Recognition of IgGFc-binding protein by a nanobody

The surface that this nanobody covers on human IgGFc-binding protein (FCGBP) is made of β-strands and adjoining loops. It mixes acidic and basic side chains with small polar and hydrophobic ones.

Target sequence: AECQAWGDPHYVTLDGHRFNFQGTCEYLLSAPCHGPPLGAENFTVTVANEHRGSQAVSYTRSVTLQIYNHSLTLSARWPRKLQVDGVFVTLPFQLDSLLHAHLSGADVVVTTTSGLSLAFDGDSFVRLRVPAAYAGSLCGLCGNYNQDPADDLKAVGGKPAGWQVGGAQGCGECVSKPCPSPCT

Starting nanobody: QVQLVESGGALVQPGGSLRLSCAASGFTFSDYWMRWYRQAPGKEREWVAGISSSGSTISYEDSVKGRFTISRDDARNTVYLQMNSLKPEDTAVYYCARDEWYYGMDVWGQGTQVTVSS

Predicted structure:
């Protein structure tokens, strides 16, 4: 299944739930929150969003995939480039037999041998494809991947800001009480 | 309190050697990738080397390959950078950093100055 974030931004979850969310912090897009299914690789995909002139909307500035103990970042700050562990690499890029990354038009596309695929157009359009093996184990803005769009934001009370994982404390897009508290 | 403290920076002559240490406290050190960065005056901070939590994956920036060696000692909660065949362009403040899965490099040390000059 495929999760998408595009425009200002519009989201479609792995289960087909559609919503808009204008936050400008860092958010969890998808991860196996209780660990990956047996035999599946752990991963985390996060996004960092920003305003681009209008305060009424935001855009995806960058997306980071953490997998195989590496961090791969795609960003509107440097279109058509990839950072691996904080260092620019030459595209096409191959990490052993585990993943490869290449250019496809404006997109940088990262594909793993497990079937996970991430694409970013260097502007605002993120696509994440997740293999069926992860069904039922995921959390984040892309939902829980259980074929029920109605419950994709339930874990955060219907409020996408509940998936904030970074950004300055009190960033301007914590528009409700579910901004994470570090105290407890 | 999560903390990284670098030590071992010194003035050395070109061609010399130096070993940097980064002592970690306040977290389970063996769970984290650790990295070294450096920053020369007037330049952006740049990555130098990295080591995985298990120690099995190690990588270096091209200009230091074959000269620098990163290692870790989990019993002492310490990551090391052995620097051989030092050149004046290696002059910089050297930082260690903890690589957090969600946030990238989320904890930095205060840095240790390395100066290579005759």
């Amino acid at each position: 299944a495929e999760c998408q974030a595009w425009g200002d931004p519009h989201y479609v979850t792995l289960d087909g739930h559609r919503f808009n969310f204008q936050g400008t912090c860092e958010y969890l897009l998808s991860a196996p929150c209780h660990g990956p299914p047996l035999g599946a690789e752990n991963f985390t995909v996060t996004v960092a969003n920003e305003h681009r002139g209008s305060q009424a909307v935001s855009y995806t500035r960058s997306v980071t995939l953490q997998i195989y103990n590496h961090s791969l970042t795609l960003s509107a700050r440097w279109p058509r480039k990839l950072q691996v562990d904080g260092v620019f690499v030459t595209l096409p890029f191959q990490l052993d037999s585990l993943l490869h990354a290449h250019l496809s038009g404006a997109d940088v596309v990262v594909t793993t041998t497990s079937g996970l695929s991430l694409a970013f157009d260097g502007d605002s359009f993120v696509r994440l494809r997740v293999p069926a093996a992860y069904a039922g184990s995921l959390c984040g803005l892309c939902g829980n991947y259980n074929q029920d769009p109605a419950d994709d934001l339930k874990a955060v009370g219907g409020k996408p800001a509940g998936w904030q994982v970074g950004g300055a404390q009190g960033c301007g897009e914590c528009v409700s009480k579910p901004c994470p508290s570090p105290c407890t | 309190q999560v903390q990284l403290v670098e030590s071992g920076g010194a003035l050395v002559q070109p061609g010399g050697s130096l070993r940097l240490s980064c002592a970690a406290s306040g977290f389970t050190f063996s769970d984290y990738w650790m990295r070294w960065y450096r920053q020369a005056p007037g330049k952006e901070r740049e990555w130098v080397a990295g080591i995985s939590s298990s120690g099995s994956t190690i990588s270096y920036e091209d200009s230091v390959k074959g000269r620098f060696t990163i290692s870790r000692d989990d019993a002492r909660n310490t990551v090391y950078l052995q620097m051989n065949s030092l050149k004046p362009e290696d002059t910089a403040v050297y930082y260690c950093a903890r690589d957090e899965w969600y946030y990238g490099m989320d904890v930095w040390g205060q840095g240790t100055q390395v100066t290579v000059s005759s």

All structures and binding effects described here are computed, and none is measured. Residues are numbered sequentially along each chain, not by an antibody scheme. Each round makes replacements in the parent, the best design so far.

1. W33F/S59K alters CDR1 and CDR2 of the starting nanobody, whose placement is too uncertain to assign contacts to Trp33 or Ser59. Predicted binding stays level, as poor as before. The variant also lacks a reliable pose and is set aside.

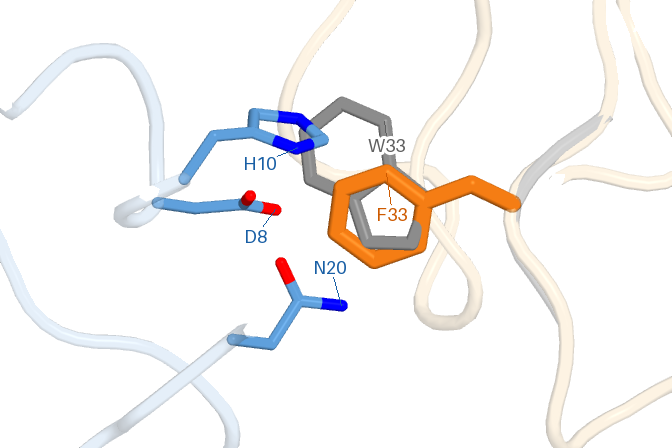
W33F near target Asp8, His10 and Asn20, with the parent overlaid on the new pose (old side chain gray, new orange, target blue). These views use one predicted model apiece and draw its polar contacts as dashes; the discussion ignores those that don't recur across predictions.

2. W33Y/G50S/S59K puts hydroxyl groups at positions 33 and 50 of the same unplaced parent, along with the lysine. The modelled interface binds no differently. No dependable contacts emerge, and the parent stands.

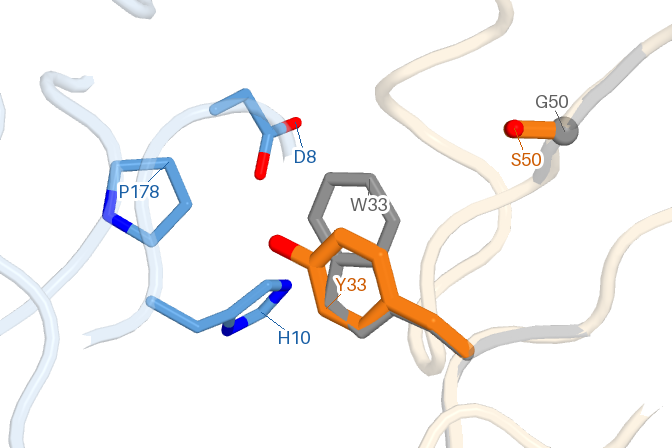
W33Y/G50S with target Asp8, His10 and Pro178, the parent overlaid on the new pose.

3. W33Y/S56D/S59K combines the tyrosine and lysine with an acid in place of Ser56, whose contacts are likewise unknown. In the prediction, this seems not to matter for binding. Placement remains uncertain, and nothing is kept.

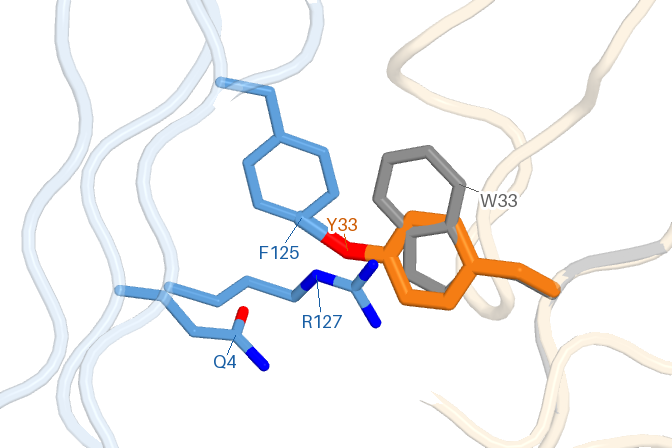
W33Y with target Gln4, Phe125 and Arg127, the parent overlaid on the new pose.

4. T57Y/S59K enlarges two small CDR2 residues that have no established partners. Computed binding probably persists at its poor level. These two side chains are not enough to settle the pose, and the parent is unchanged.

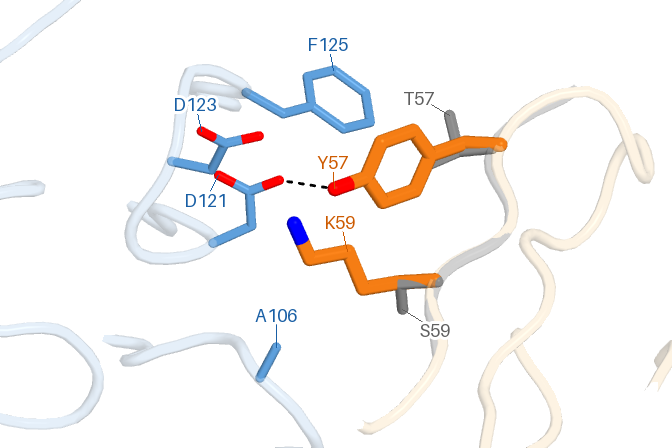
T57Y/S59K with target Ala106, Asp121, Asp123 and Phe125, the parent overlaid on the new pose.

5. W33Y/S56D/T57Y/R98K/D99E changes all three CDRs, again at residues without assignable contacts. Predicted binding is greatly enhanced, and this variant becomes the parent. Binder Tyr33 now rests against target Phe125 and Arg127, while binder Tyr57 also meets Phe125 and hydrogen-bonds to target Asp121. Binder Glu99 forms salt bridges with target Arg127 and Arg129, despite lying near the like charge of target Asp107. Binder Asp56 and Lys98 make no lasting contact. Two rings around an exposed phenylalanine, with a longer acid reaching the arginines, plausibly fix the pose, although no single replacement can take the credit.

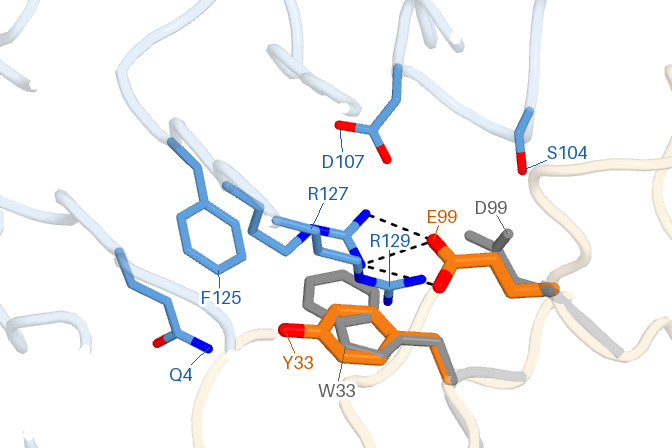
W33Y/D99E with target Gln4, Ser104, Asp107, Phe125, Arg127 and Arg129, the previous parent overlaid on the new pose.

6. S52M/Y103E/V107H replaces three binder residues that have no regular contact with the target. Per the model, it probably impairs recognition, and it is dropped. Met52 reaches target Phe125, while Glu103 and His107 stay free. Binder Tyr33 gains hydrogen bonds to target Glu2 and Gln4, and binder Tyr57 meets target Trp6, but binder Asp106 loses its packing against target Ser104. The nanobody may be shifting toward one edge of the site at the expense of the other.

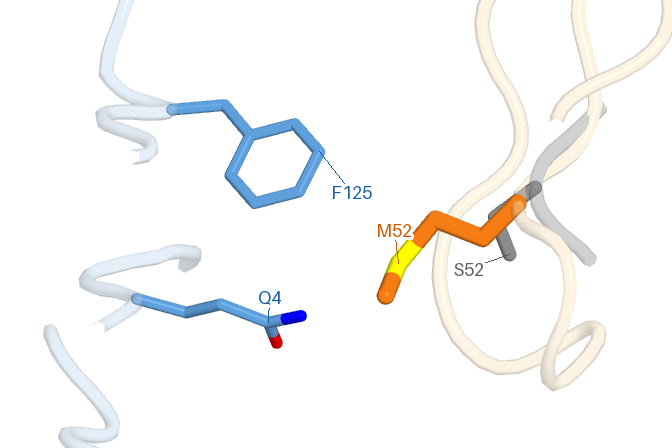
S52M with target Gln4 and Phe125.

7. Y33D/M105T replaces the binder ring lying against target Phe125 and Arg127, and a methionine that grazes target His102. Predicted binding drops sharply, so the parent stays. The variant has no reliable pose. Loss of aromatic packing, which a short carboxylate cannot supply, is the likelier cause, though M105T may contribute.

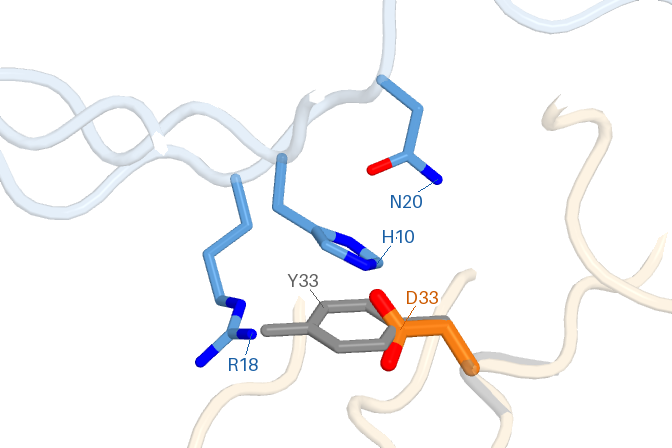
Y33D with target His10, Arg18 and Asn20, the parent overlaid on the new pose.

8. D56E/S59K/Y103E alters three binder residues without stable target partners. The modelled interface binds better, and all three are carried forward. Lys59 lies against target Ala106 and forms a salt bridge with target Asp123, Glu56 only brushes target Trp6, and Glu103 stays free. The new charge pair is the most plausible explanation. Lys59 brings no rescue in rounds 1 to 4, which suggests that it helps only once other residues hold the nanobody in place.

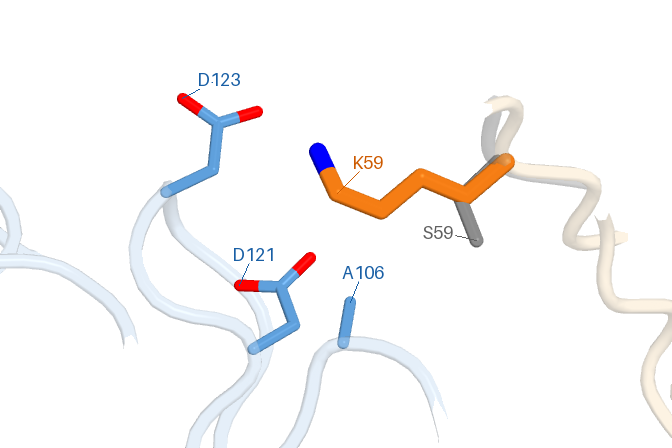
S59K with target Ala106, Asp121 and Asp123.

9. Y32E/S52N/M105E/V107H changes four binder residues, of which only Met105 touches the target, lightly, at His102. Computed binding deteriorates markedly, and the set is discarded. Asn52 hydrogen-bonds to target Gln4 and meets target Phe125, Glu32 grazes target Arg129, and Glu105 and His107 are unengaged. Binder Ser53 also bonds to Gln4, and binder Glu56 engages target Trp6 and Arg18. However, binder Arg35 and Asp106 lose their packing against target Gly105 and Ser104, respectively, which may outweigh these gains.

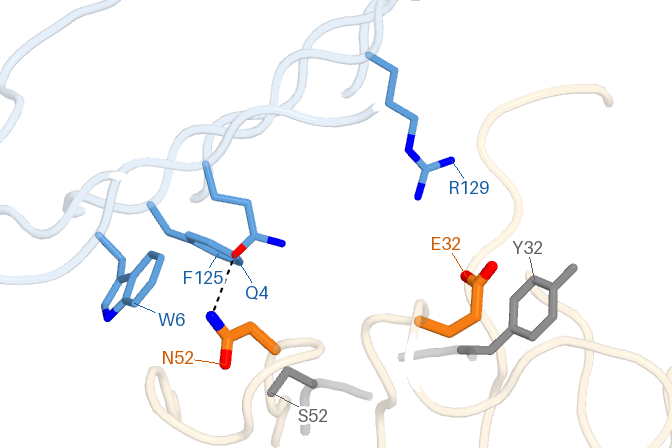
S52N/Y32E with target Gln4, Trp6, Phe125 and Arg129.

10. G50Q adds a side chain where the binder's glycine makes no lasting contact. Predicted binding is roughly maintained, and the parent is retained. Gln50 lies against target Ala106 and hydrogen-bonds to its backbone and to target Asp107. Binder Tyr57 gains packing with target Asp121, and binder Glu99 escapes the nearby charge of Asp107. These benefits are apparently offset as binder Tyr33 leaves target Phe125 and binder Lys59 loses its salt bridge.

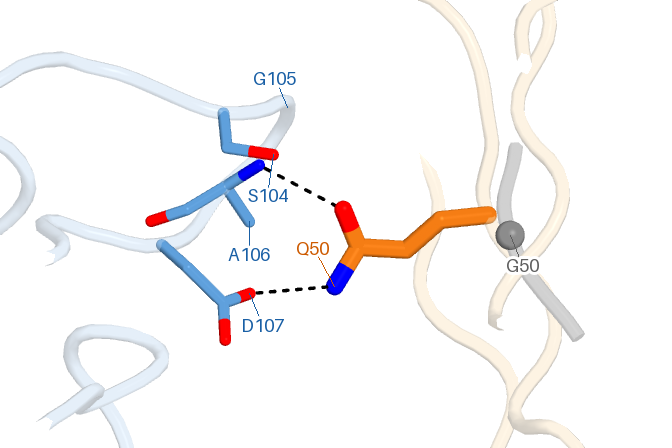
G50Q with target Ser104, Gly105, Ala106 and Asp107.

11. S52M/V107H again replaces two binder residues that lack steady partners. Per the model, it severely impairs recognition, and neither replacement is kept. Met52 settles against target Trp6 and Phe125, while His107 stays free. Binder Glu56 and Tyr57 also press on Trp6, and Glu56 pairs with target Arg18. Meanwhile binder Tyr33 leaves target Arg127, and binder Asp106 loses both its hydrogen bond and its packing with target Ser104. The methionine seems to draw the binder away from more valuable contacts.

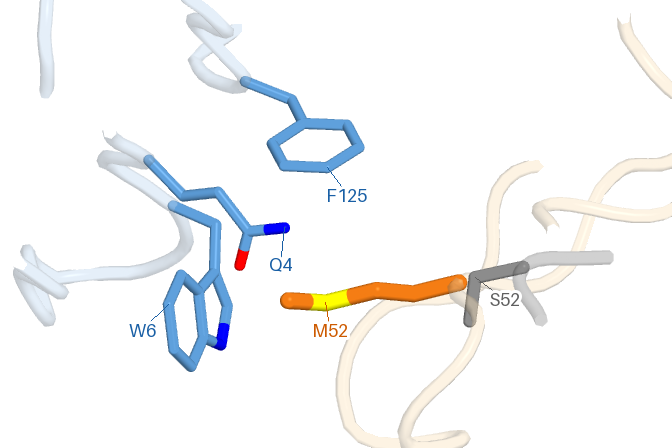
S52M with target Gln4, Trp6 and Phe125.

12. Y32E/S52M/I58T/M105E replaces binder residues whose only contact is the light one between Met105 and target His102. Predicted binding drops, leaving the parent in place. Met52 again meets target Trp6 and Phe125, and the other new residues find no partner. Binder Glu56 and Tyr57 gain the same contacts as in round 11. Although binder Glu99 moves clear of target Asp107, binder Asp106 once more loses its packing with target Ser104, consistent with the same shift.

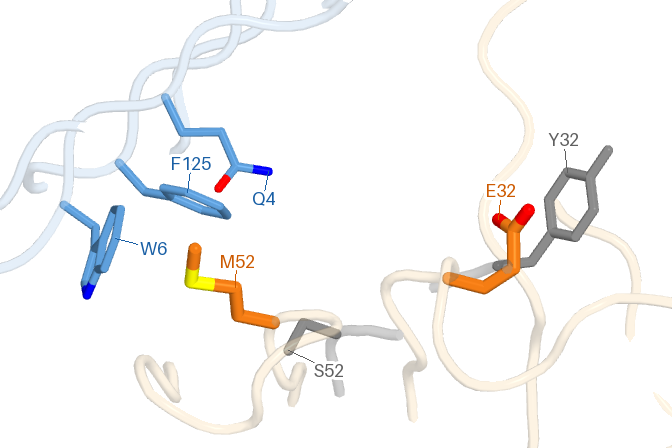
S52M/Y32E with target Gln4, Trp6 and Phe125.

13. G50T/S52N/S53P/V107H changes three CDR2 residues and one in CDR3, none in steady contact with the target. In the prediction, the set seems to help binding, and the variant becomes the parent. None of the new side chains engages the target, so contacts do not explain the gain. Threonine and proline restrict backbone freedom and may steady CDR2. Asn52 and His107, both present in round 9, are evidently tolerated here.

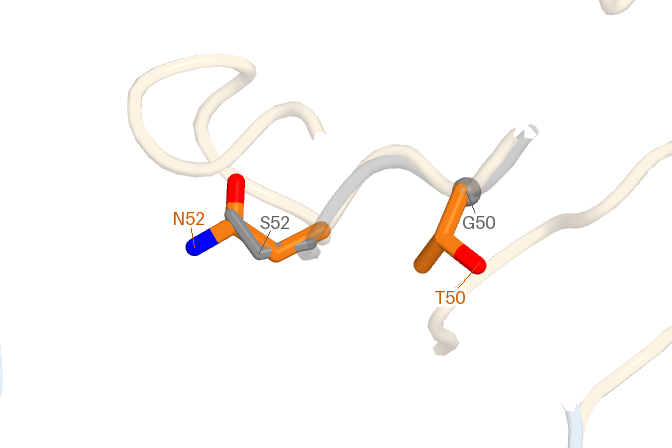
G50T/S52N, with no target residue near enough to draw.

14. Y32E/I58T/M105E replaces the binder's unengaged Tyr32 and Ile58, and Met105 at the fringe of target His102. Computed binding probably persists about unchanged, and the parent is kept. Glu105 brushes His102 much as methionine does, and the other two remain free. This tolerance points to Met52 as the liability in round 12, although the parents differ.

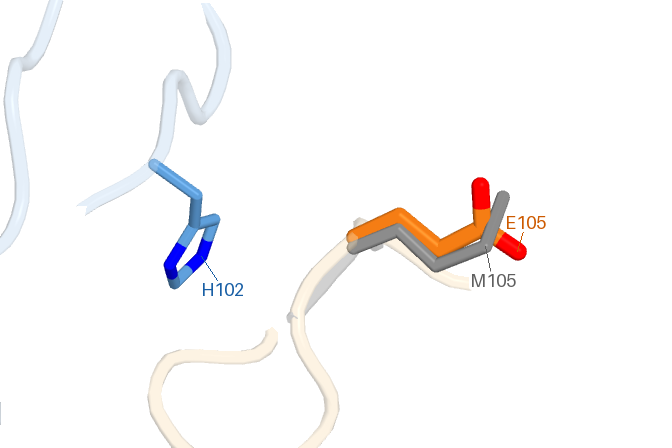
M105E with target His102.

The best design is that of round 13, with a confidently modelled interface and far better predicted binding than the start. It carries W33Y/G50T/S52N/S53P/S56E/T57Y/S59K/R98K/D99E/Y103E/V107H.

Final sequence: QVQLVESGGALVQPGGSLRLSCAASGFTFSDYYMRWYRQAPGKEREWVATINPSGEYIKYEDSVKGRFTISRDDARNTVYLQMNSLKPEDTAVYYCAKEEWYEGMDHWGQGTQVTVSS

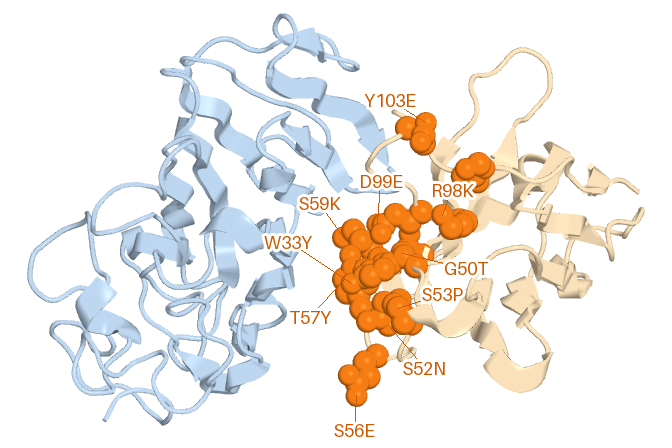
The final complex, target pale blue and binder pale orange, with side chains that differ from the start as orange spheres.

The predictions favor tyrosines at binder positions 33 and 57 around target Phe125, the second also hydrogen-bonding to target Asp121. They favor long, complementary charges alongside: binder Glu99 for target Arg127, and binder Lys59 for target Asp123. Threonine 50 and proline 53 belong to a favorable set that may act through loop shape.

Binder residues that are never varied supply the rest of the modelled interface. Arg35, Tyr37, Trp47 and Asp106 hold the target stretch from Ser104 to Asp107, with Arg35 pairing with that acid. Binder Trp101 covers target Val109, Ser117, Leu118, Ala119, Arg127 and Arg129, and binder Tyr102 rests on target Thr111.

The predictions disfavor methionine at binder position 52 and, less certainly, a short acid at 33. Extra contacts toward target Gln4, Trp6 and Arg18 appear to be a poor exchange for the packing against target Ser104.